The starting design is an 88-residue minibinder modelled against a RidA family protein from Acidobacteriota. All structures and binding effects described here are computer predictions, not laboratory measurements.

Target sequence: MIERITPPGVPTPRGPYSPAVRAGDFLFVAGQGPVDAATNQMSFGDIRHETRLVLSNIKKILEGCGVSLADVVKCSVFLVDGRDFSAMNEVYAEFFGTNKPARTTVETSFAVPQMKVEIDCIAYQPRARPAGARAQRPARAGRRPAKRPAKRKR

Starting design: MTQKEFIEKAAEQLEKVAKEYEEMGDPGAKMAKMLVDYALKEIKENPEKWDYFDIESVVRRASRRTRGKGKELQKLKELVEKYEKQLQ

Co-folded model of the target and the binder:
């Protein structure tokens, strides 16, 4: 099942892509640039300013999709200048804390030449088992599952 | 030369680079001009926030998009190299 999602209050896509796509248990968030979501305009600045905007936009998209930064399992970080790595990490740590996604970080050029950073991510939220399988089970007095089968095991 | 003097000279040369890119007009030069125009605006508004690293980054990024083409870009690279040697 593929669901293409445009949450309210997030930056408007600047091309033929969705802010987020859900495919099964995974949510794919489109690469985010330093857009001020309130004005829908690029807000260029130093690396800390841009990283904060980028991660704020990712957080808004995730929340509009019913998940949070804690559900993120992978990030890709793109930097225009690799010398910005430590400063980017400082802001990144403010957002992710101890919930450390897998990550790739590279240096590259952007289609928007003023940009310093772009980040995309993948979130994981396993869905509950279809209710139909559970609803067909005959009721049994005194026999209830100690634990719902729909809970994901790690 | 002081870092303030370097930034001032670099901004003057970046103005010439922007004009050169406008005249060149190819897609790489157009993209590089967008970067240079933004840098000039920021230097004018907040010159004290700019240092050698920031100028060198703009030069490197503009050079990549234009494959190093442009006489005014080359003059800017020479200014950056001269200042860099002073820092050693």
């Amino acid at each position: 099942m593929i669901e293409r999602i445009t949450p309210p209050g997030v930056p408007t896509p600047r091309g033929p892509y969705s802010p987020a796509v859900r495919a099964g248990d995974f949510l794919f968030v489109a690469g985010q640039g330093p857009v001020d979501a309130a004005t829908n305009q690029m807000s260029f600045g130093d690396i800390r300013h841009e990283t904060r905007l980028v991660l704020s936009n990712i957080k808004k998209i995730l929340e509009g999709c019913g998940v949070s930064l804690a559900d993120v399992v992978k990030c890709s970080v793109f930097l225009v200048d690799g010398r910005d790595f430590s400063a980017m990490n400082e802001v990144y740590a403010e957002f992710f804390g101890t919930n450390k996604p897998a990550r790739t970080t590279v240096e590259t050029s952007f289609a928007v030449p003023q940009m310093k950073v772009e980040i995309d991510c993948i979130a994981y939220q396993p869905r509950a088992r279809p209710a139909g399988a559970r609803a067909q089970r005959p009721a049994r007095a005194g026999r209830r599952p100690a634990k719902r089968p729909a809970k994901r095991k790690r | 030369m002081t870092q303030k003097e370097f930034i001032e000279k670099a901004a003057e040369q970046l103005e010439k680079v922007a004009k050169e890119y406008e005249e060149m007009g190819d897609p790489g030069a157009k993209m590089a001009k967008m970067l240079v125009d933004y840098a000039l605006k920021e230097i004018k508004e907040n010159p004290e926030k700019w240092d050698y690293f920031d100028i060198e980054s703009v030069v490197r990024r503009a050079s990549r998009r234009t494959r190093g083409k442009g006489k005014e870009l080359q003059k800017l690279k020479e200014l950056v190299e001269k200042y860099e040697k002073q820092l050693q």

The binder lays two helices against a site made mostly of loops. From helix 2, M31, M34 and Y38 cover target F44, A111, P113 and Q114. Helix 3 is more polar: F53, E56, S57 and R60 meet target D81, R83 and E107, while R61, R64 and R65 reach target V80, S109, F110 and P113.

Each trial mutates the reference, the best design so far. Residues belong to the binder unless marked as the target's.

## Trial 1

What happens when E56D and R65P are made together?

The variant ranks worse, so the start remains the reference. E56 had formed a salt bridge with target R83, while R65 hydrogen-bonded to the backbone of target F110 and lay against target P113. No reliable binding mode emerges. Aspartate has less reach and proline tends to disrupt helices, so either could be responsible.

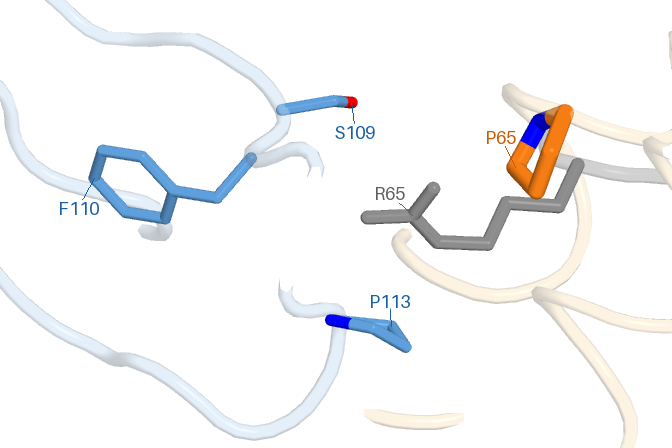
R65P near target S109, F110 and P113, with the old side chain gray, the new one orange and target residues blue. Each close-up shows one of several predicted models, with close polar atoms joined by dashes; the discussion ignores those that don't recur across predictions.

## Trial 2

How does helix 2 respond to M34F with Y38T?

This pair ranks far worse and is dropped. M34 had rested on target P113 and Q114, and Y38 on target F44 and Q114, with a hydrogen bond to that phenylalanine's backbone. The variant cannot be placed with confidence. Threonine may be too small to replace the ring, though M34F could also contribute.

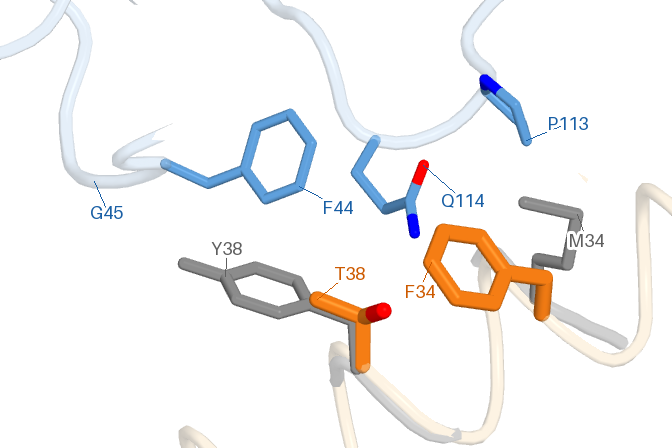
M34F and Y38T, overlaid on the earlier design's pose, near target F44, G45, P113 and Q114.

## Trial 3

What does R65Y do on its own?

It ranks better and becomes the reference. Tyrosine keeps arginine's hydrogen bond to the target F110 backbone and its contact with target P113, and adds packing against target S109. M34 loses touch with target Q114. A flat ring probably fits this loop more snugly than a flexible, charged chain.

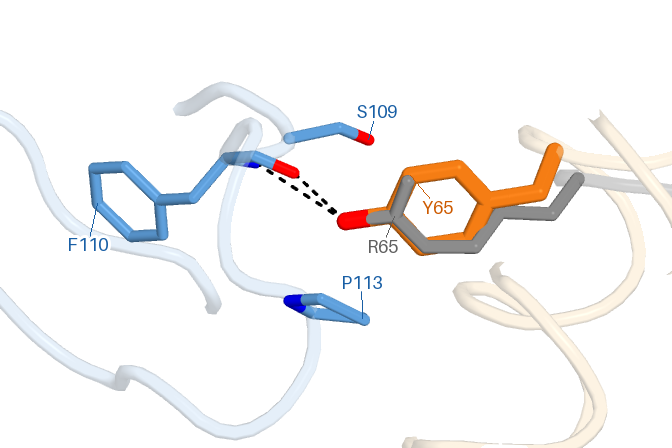
R65Y beside target S109, F110 and P113.

## Trial 4

How does the combination of M31F, Y38K and R61Q fare?

It is computed to be strongly unfavorable and is discarded. In the reference, M31 covers target A111 and P113, Y38 covers target F44 and Q114, and R61 lies on target V80 while hydrogen-bonding to the target P113 backbone. With all three changed and no dependable pose to inspect, none can be singled out.

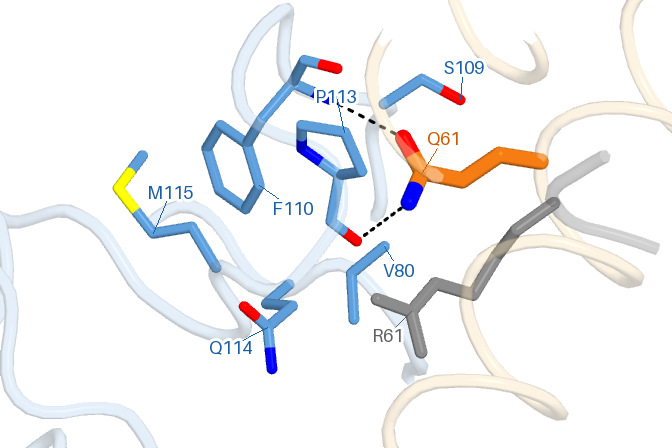
R61Q among target V80, S109, F110, P113, Q114 and M115.

## Trial 5

What follows when M34F is paired with Y38W?

The design ranks worse, leaving the reference unchanged. W38 meets target F44 and Q114 as tyrosine did, but F34 only grazes target P113 and Q114, whereas methionine sat against the proline. A rigid ring may follow this surface less well, although tryptophan's bulk could also matter.

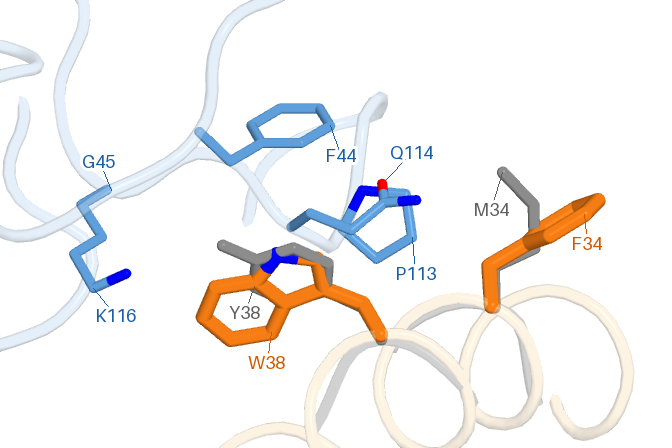
Y38W and M34F near target F44, G45, P113, Q114 and K116.

## Trial 6

Where does Y38L with F53W rank?

It ranks far worse and is set aside. L38 still touches target F44 and Q114, W53 still lies against target R83, and M34 regains target Q114. These contacts do not explain so large a drop.

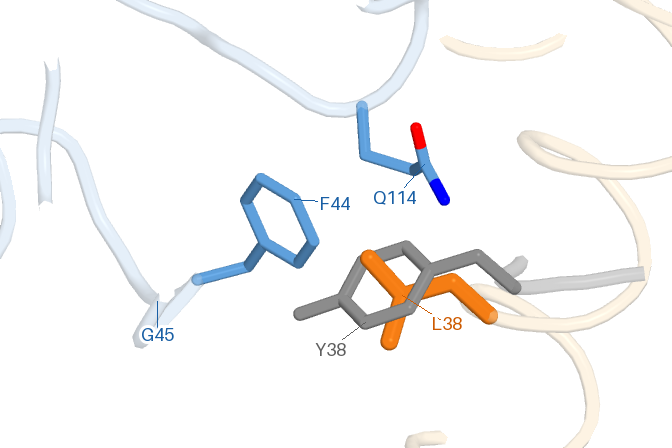
Y38L beside target F44, G45 and Q114.

## Trial 7

What is the effect of Q3E, F53Y and D54E?

Together they are computed to be favorable, and all three enter the reference. Position 3, on helix 1, has no lasting target contact before or after. On helix 3, Y53 touches target R83 more lightly than phenylalanine did, and E54 brushes target K116, which aspartate did not steadily reach. Charge attraction there might help, but no mutation can claim the gain alone.

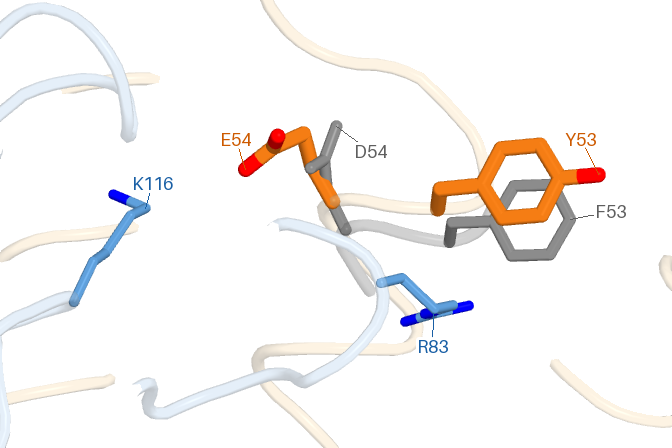
F53Y and D54E with target R83 and K116.

## Trial 8

What comes of Y52V, on helix 3?

It ranks about the same and is not adopted. Neither tyrosine nor valine makes steady contact with the target here, which probably explains the tolerance.

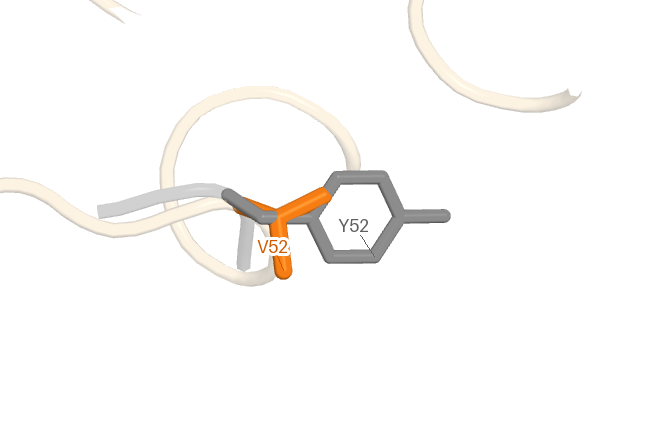
Y52V, with no target residue near enough to draw.

## Trial 9

How do L35F, Y38L and E56D perform together?

They rank far worse, and the reference stands. L35, on helix 2, now rests against target P113, Y38 covers target F44 and Q114, and E56 pairs with target R83. The variant has no trustworthy pose. Y38L and E56D have each appeared in a lower-ranking design, but always with another mutation, so the cause stays open.

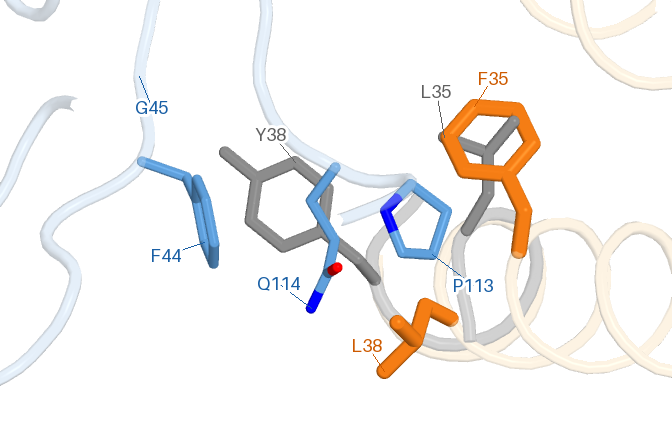
Y38L and L35F near target F44, G45, P113 and Q114.

## Trial 10

What results from L35Q, S57A and R64Y?

The set is computed to be highly unfavorable and is rejected. L35 had packed against target P113, and S57 had hydrogen-bonded to target D81. R64 had formed a salt bridge with target E107 and hydrogen bonds to target S109 and the target V80 backbone. The new pose is uncertain, but alanine lacks the hydroxyl, tyrosine lacks the charge, and glutamine makes a greasy position polar. Any of these could be costly.

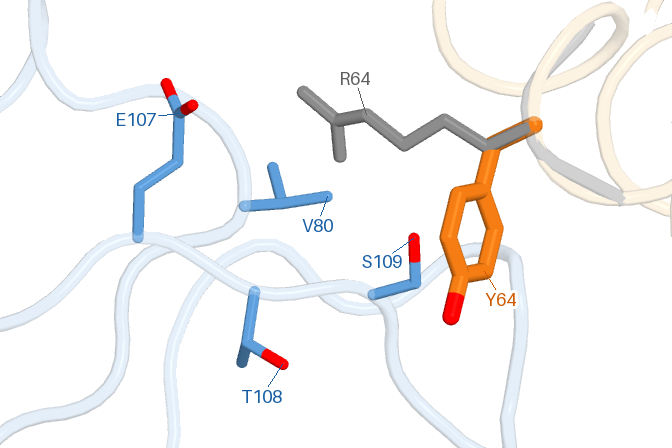
R64Y, overlaid on the earlier design's pose, near target V80, E107, T108 and S109.

## Trial 11

How does the design take M31Q, M34E and S57K?

It ranks far worse, so none is kept. Q31 trades methionine's packing on target A111 for a hydrogen bond to its backbone, and both Q31 and E34 still touch target P113. K57 swaps serine's hydrogen bond to target D81 for a salt bridge with target D84. One plausible reading is that the new polar bonds cannot repay the loss of hydrophobic cover over the proline.

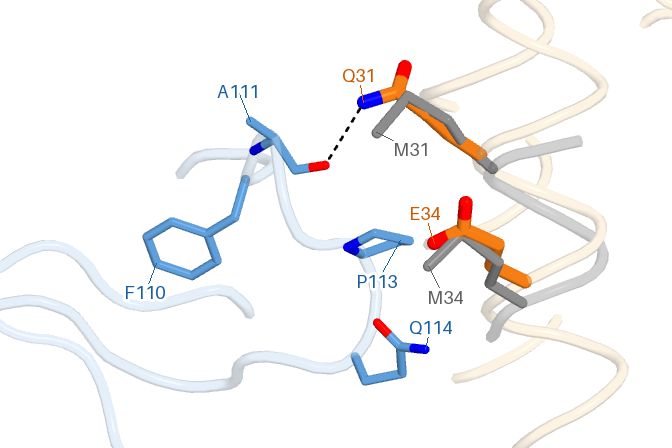
M31Q and M34E beside target F110, A111, P113 and Q114.

## Trial 12

What do L35M and E56Q do?

The pair is computed to be very unfavorable and goes no further. M35 stays against target P113. Q56 touches and hydrogen-bonds to target R83, but the salt bridge is gone. Y53 gains hydrogen bonds, through its own backbone to target R83 and to the backbone of target D84. The missing charge may outweigh these additions, or methionine may fit less well than leucine.

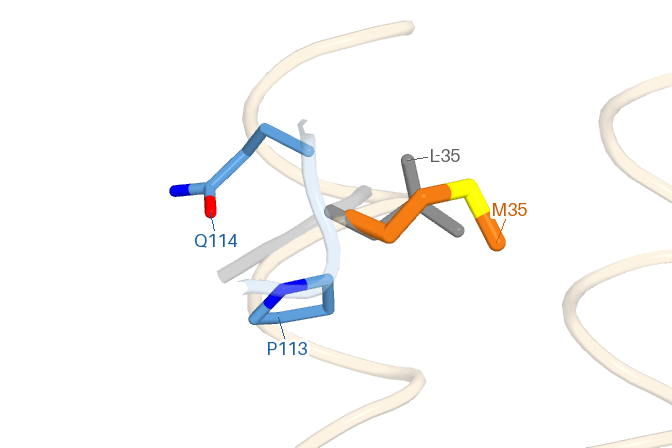
L35M next to target P113 and Q114.

## Trial 13

What happens with K4E on helix 1 and A39V on helix 2?

This variant ranks better, and both mutations carry forward. Neither position has steady target contact before or after, so the interface offers no direct explanation. A change in the binder's overall charge or internal packing is possible.

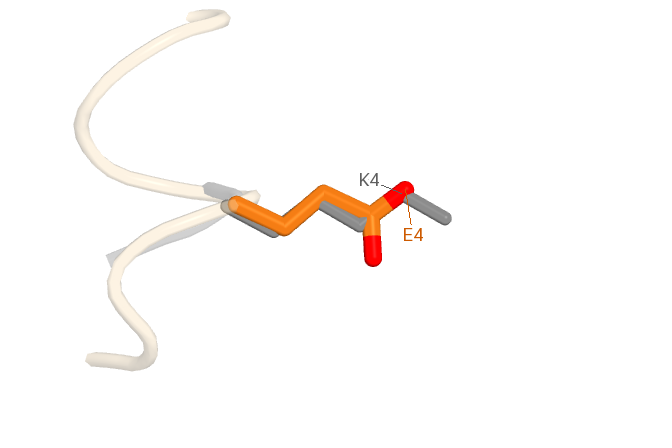
K4E, with no target residue within drawing range.

## Trial 14

How does Y65F compare with the reference?

It is computed to be roughly neutral, and tyrosine stays. F65 retains the packing on target S109 and P113 but loses the hydrogen bond to the target F110 backbone. E56 also comes near the like charge of target D81. The result suggests that the ring, more than its hydroxyl, accounts for the gain from R65Y.

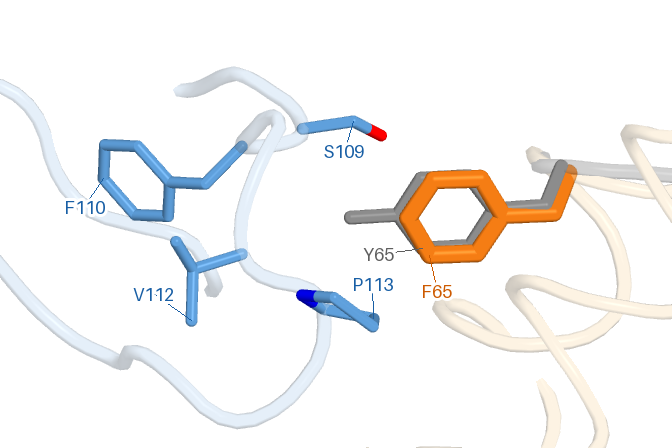
Y65F among target S109, F110, V112 and P113.

## Trial 15

What does the same substitution do at position 38, as Y38F?

The ranking barely moves, and Y38 is retained. Both rings lie against target F44 and Q114, so the hydroxyl appears dispensable. Variants with threonine, lysine, leucine or tryptophan here all ranked worse. That fits a preference for a six-membered ring, although each carried other mutations.

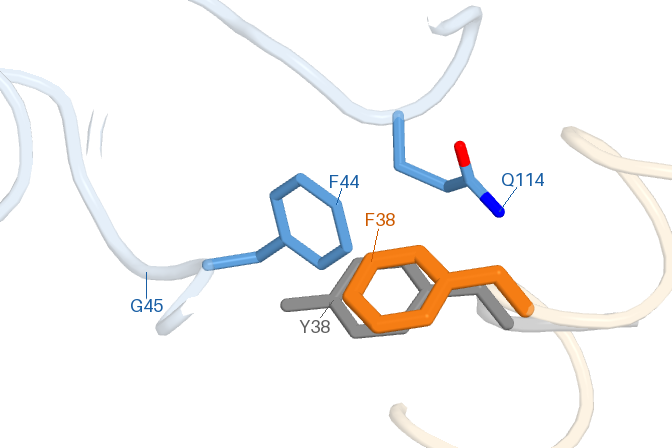
Y38F beside target F44, G45 and Q114.

## Trial 16

What is the outcome of R61K with Y65F?

The design ranks far worse and is not kept. R61 had lain on target V80 and hydrogen-bonded to the backbone of target P113 and Q114, despite the nearby positive charge of target K116. Y65 had covered target S109 and P113 and bonded to target F110. No convincing pose remains. Because Y65F alone was neutral, R61K is the likely cause, at least in this pairing. Lysine keeps the charge but lacks the broad guanidinium group that can bridge backbone oxygens.

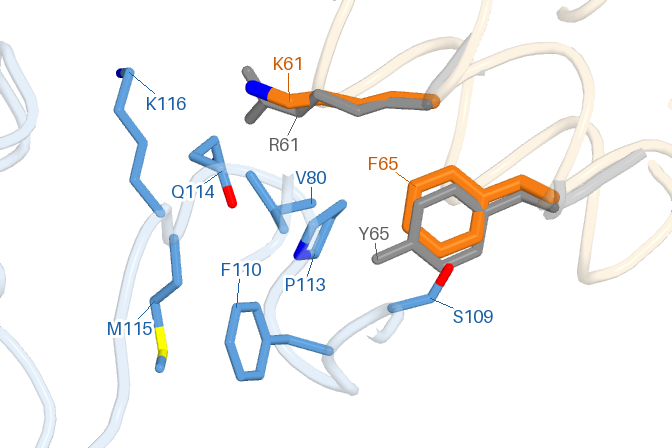
R61K and Y65F with target V80, S109, F110, P113, Q114, M115 and K116.

## Trial 17

How does L35Y fare alone?

It is computed to be markedly unfavorable, and leucine stays. Y35 still packs against target P113, and R61 gains a hydrogen bond to the target M115 backbone, so lost contacts do not account for the drop. Since variants with phenylalanine, glutamine or methionine here also ranked far worse, the spot may require leucine's particular shape.

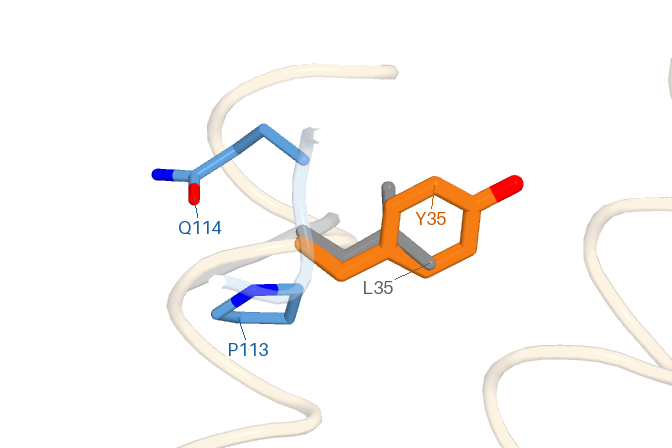
L35Y next to target P113 and Q114.

## Trial 18

What do Y53F, R61F and Y65D produce?

They rank far worse, and the reference holds. Y53 had rested on target R83, while R61 and Y65 gripped the target loop around P113. The variant's placement is unreliable. Phenylalanine cannot supply arginine's hydrogen bonds, and aspartate replaces a packing ring with a small charge. Both are plausible causes, and the share of Y53F is unknown.

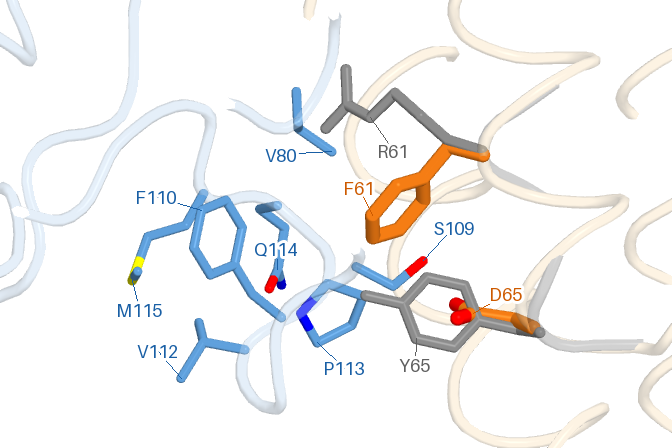
R61F and Y65D, overlaid on the earlier design's pose, near target V80, S109, F110, V112, P113, Q114 and M115.

## The best design and what the target wants

The best design comes from trial 13 and carries Q3E, K4E, A39V, F53Y, D54E and R65Y. It ranks far better than the start, and its interface is predicted with confidence.

Final design: MTEEEFIEKAAEQLEKVAKEYEEMGDPGAKMAKMLVDYVLKEIKENPEKWDYYEIESVVRRASRYTRGKGKELQKLKELVEKYEKQLQ

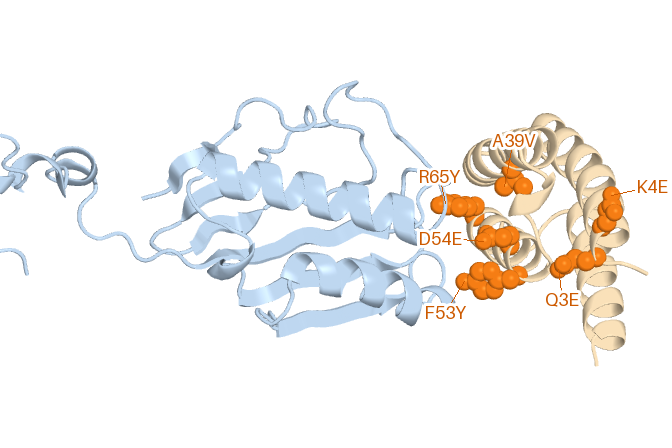
The final complex, with the target pale blue, the binder pale orange and side chains that differ from the start as orange spheres.

The predictions favor hydrophobic cover around target P113, supplied by M31, M34, L35 and a ring at position 65. Tyrosine and phenylalanine serve about equally at 65, and also at 38, against target F44 and Q114.

On the polar side, they favor arginine at 61 for the backbone of target P113 and Q114. The best design also keeps R60 and R64 against the acidic patch of target D81 and E107, S57 bonded to target D81, and Y53 and E56 against target R83. Support for these is weaker, since none was changed alone and R60 was never varied.

The predictions argue most directly against tyrosine at 35 and lysine at 61. Combined mutations also warn against polar replacements for the methionines, nonaromatic residues at 38, and shortening or neutralizing E56. Extra hydrogen bonds alone do not ensure better predicted binding at this site.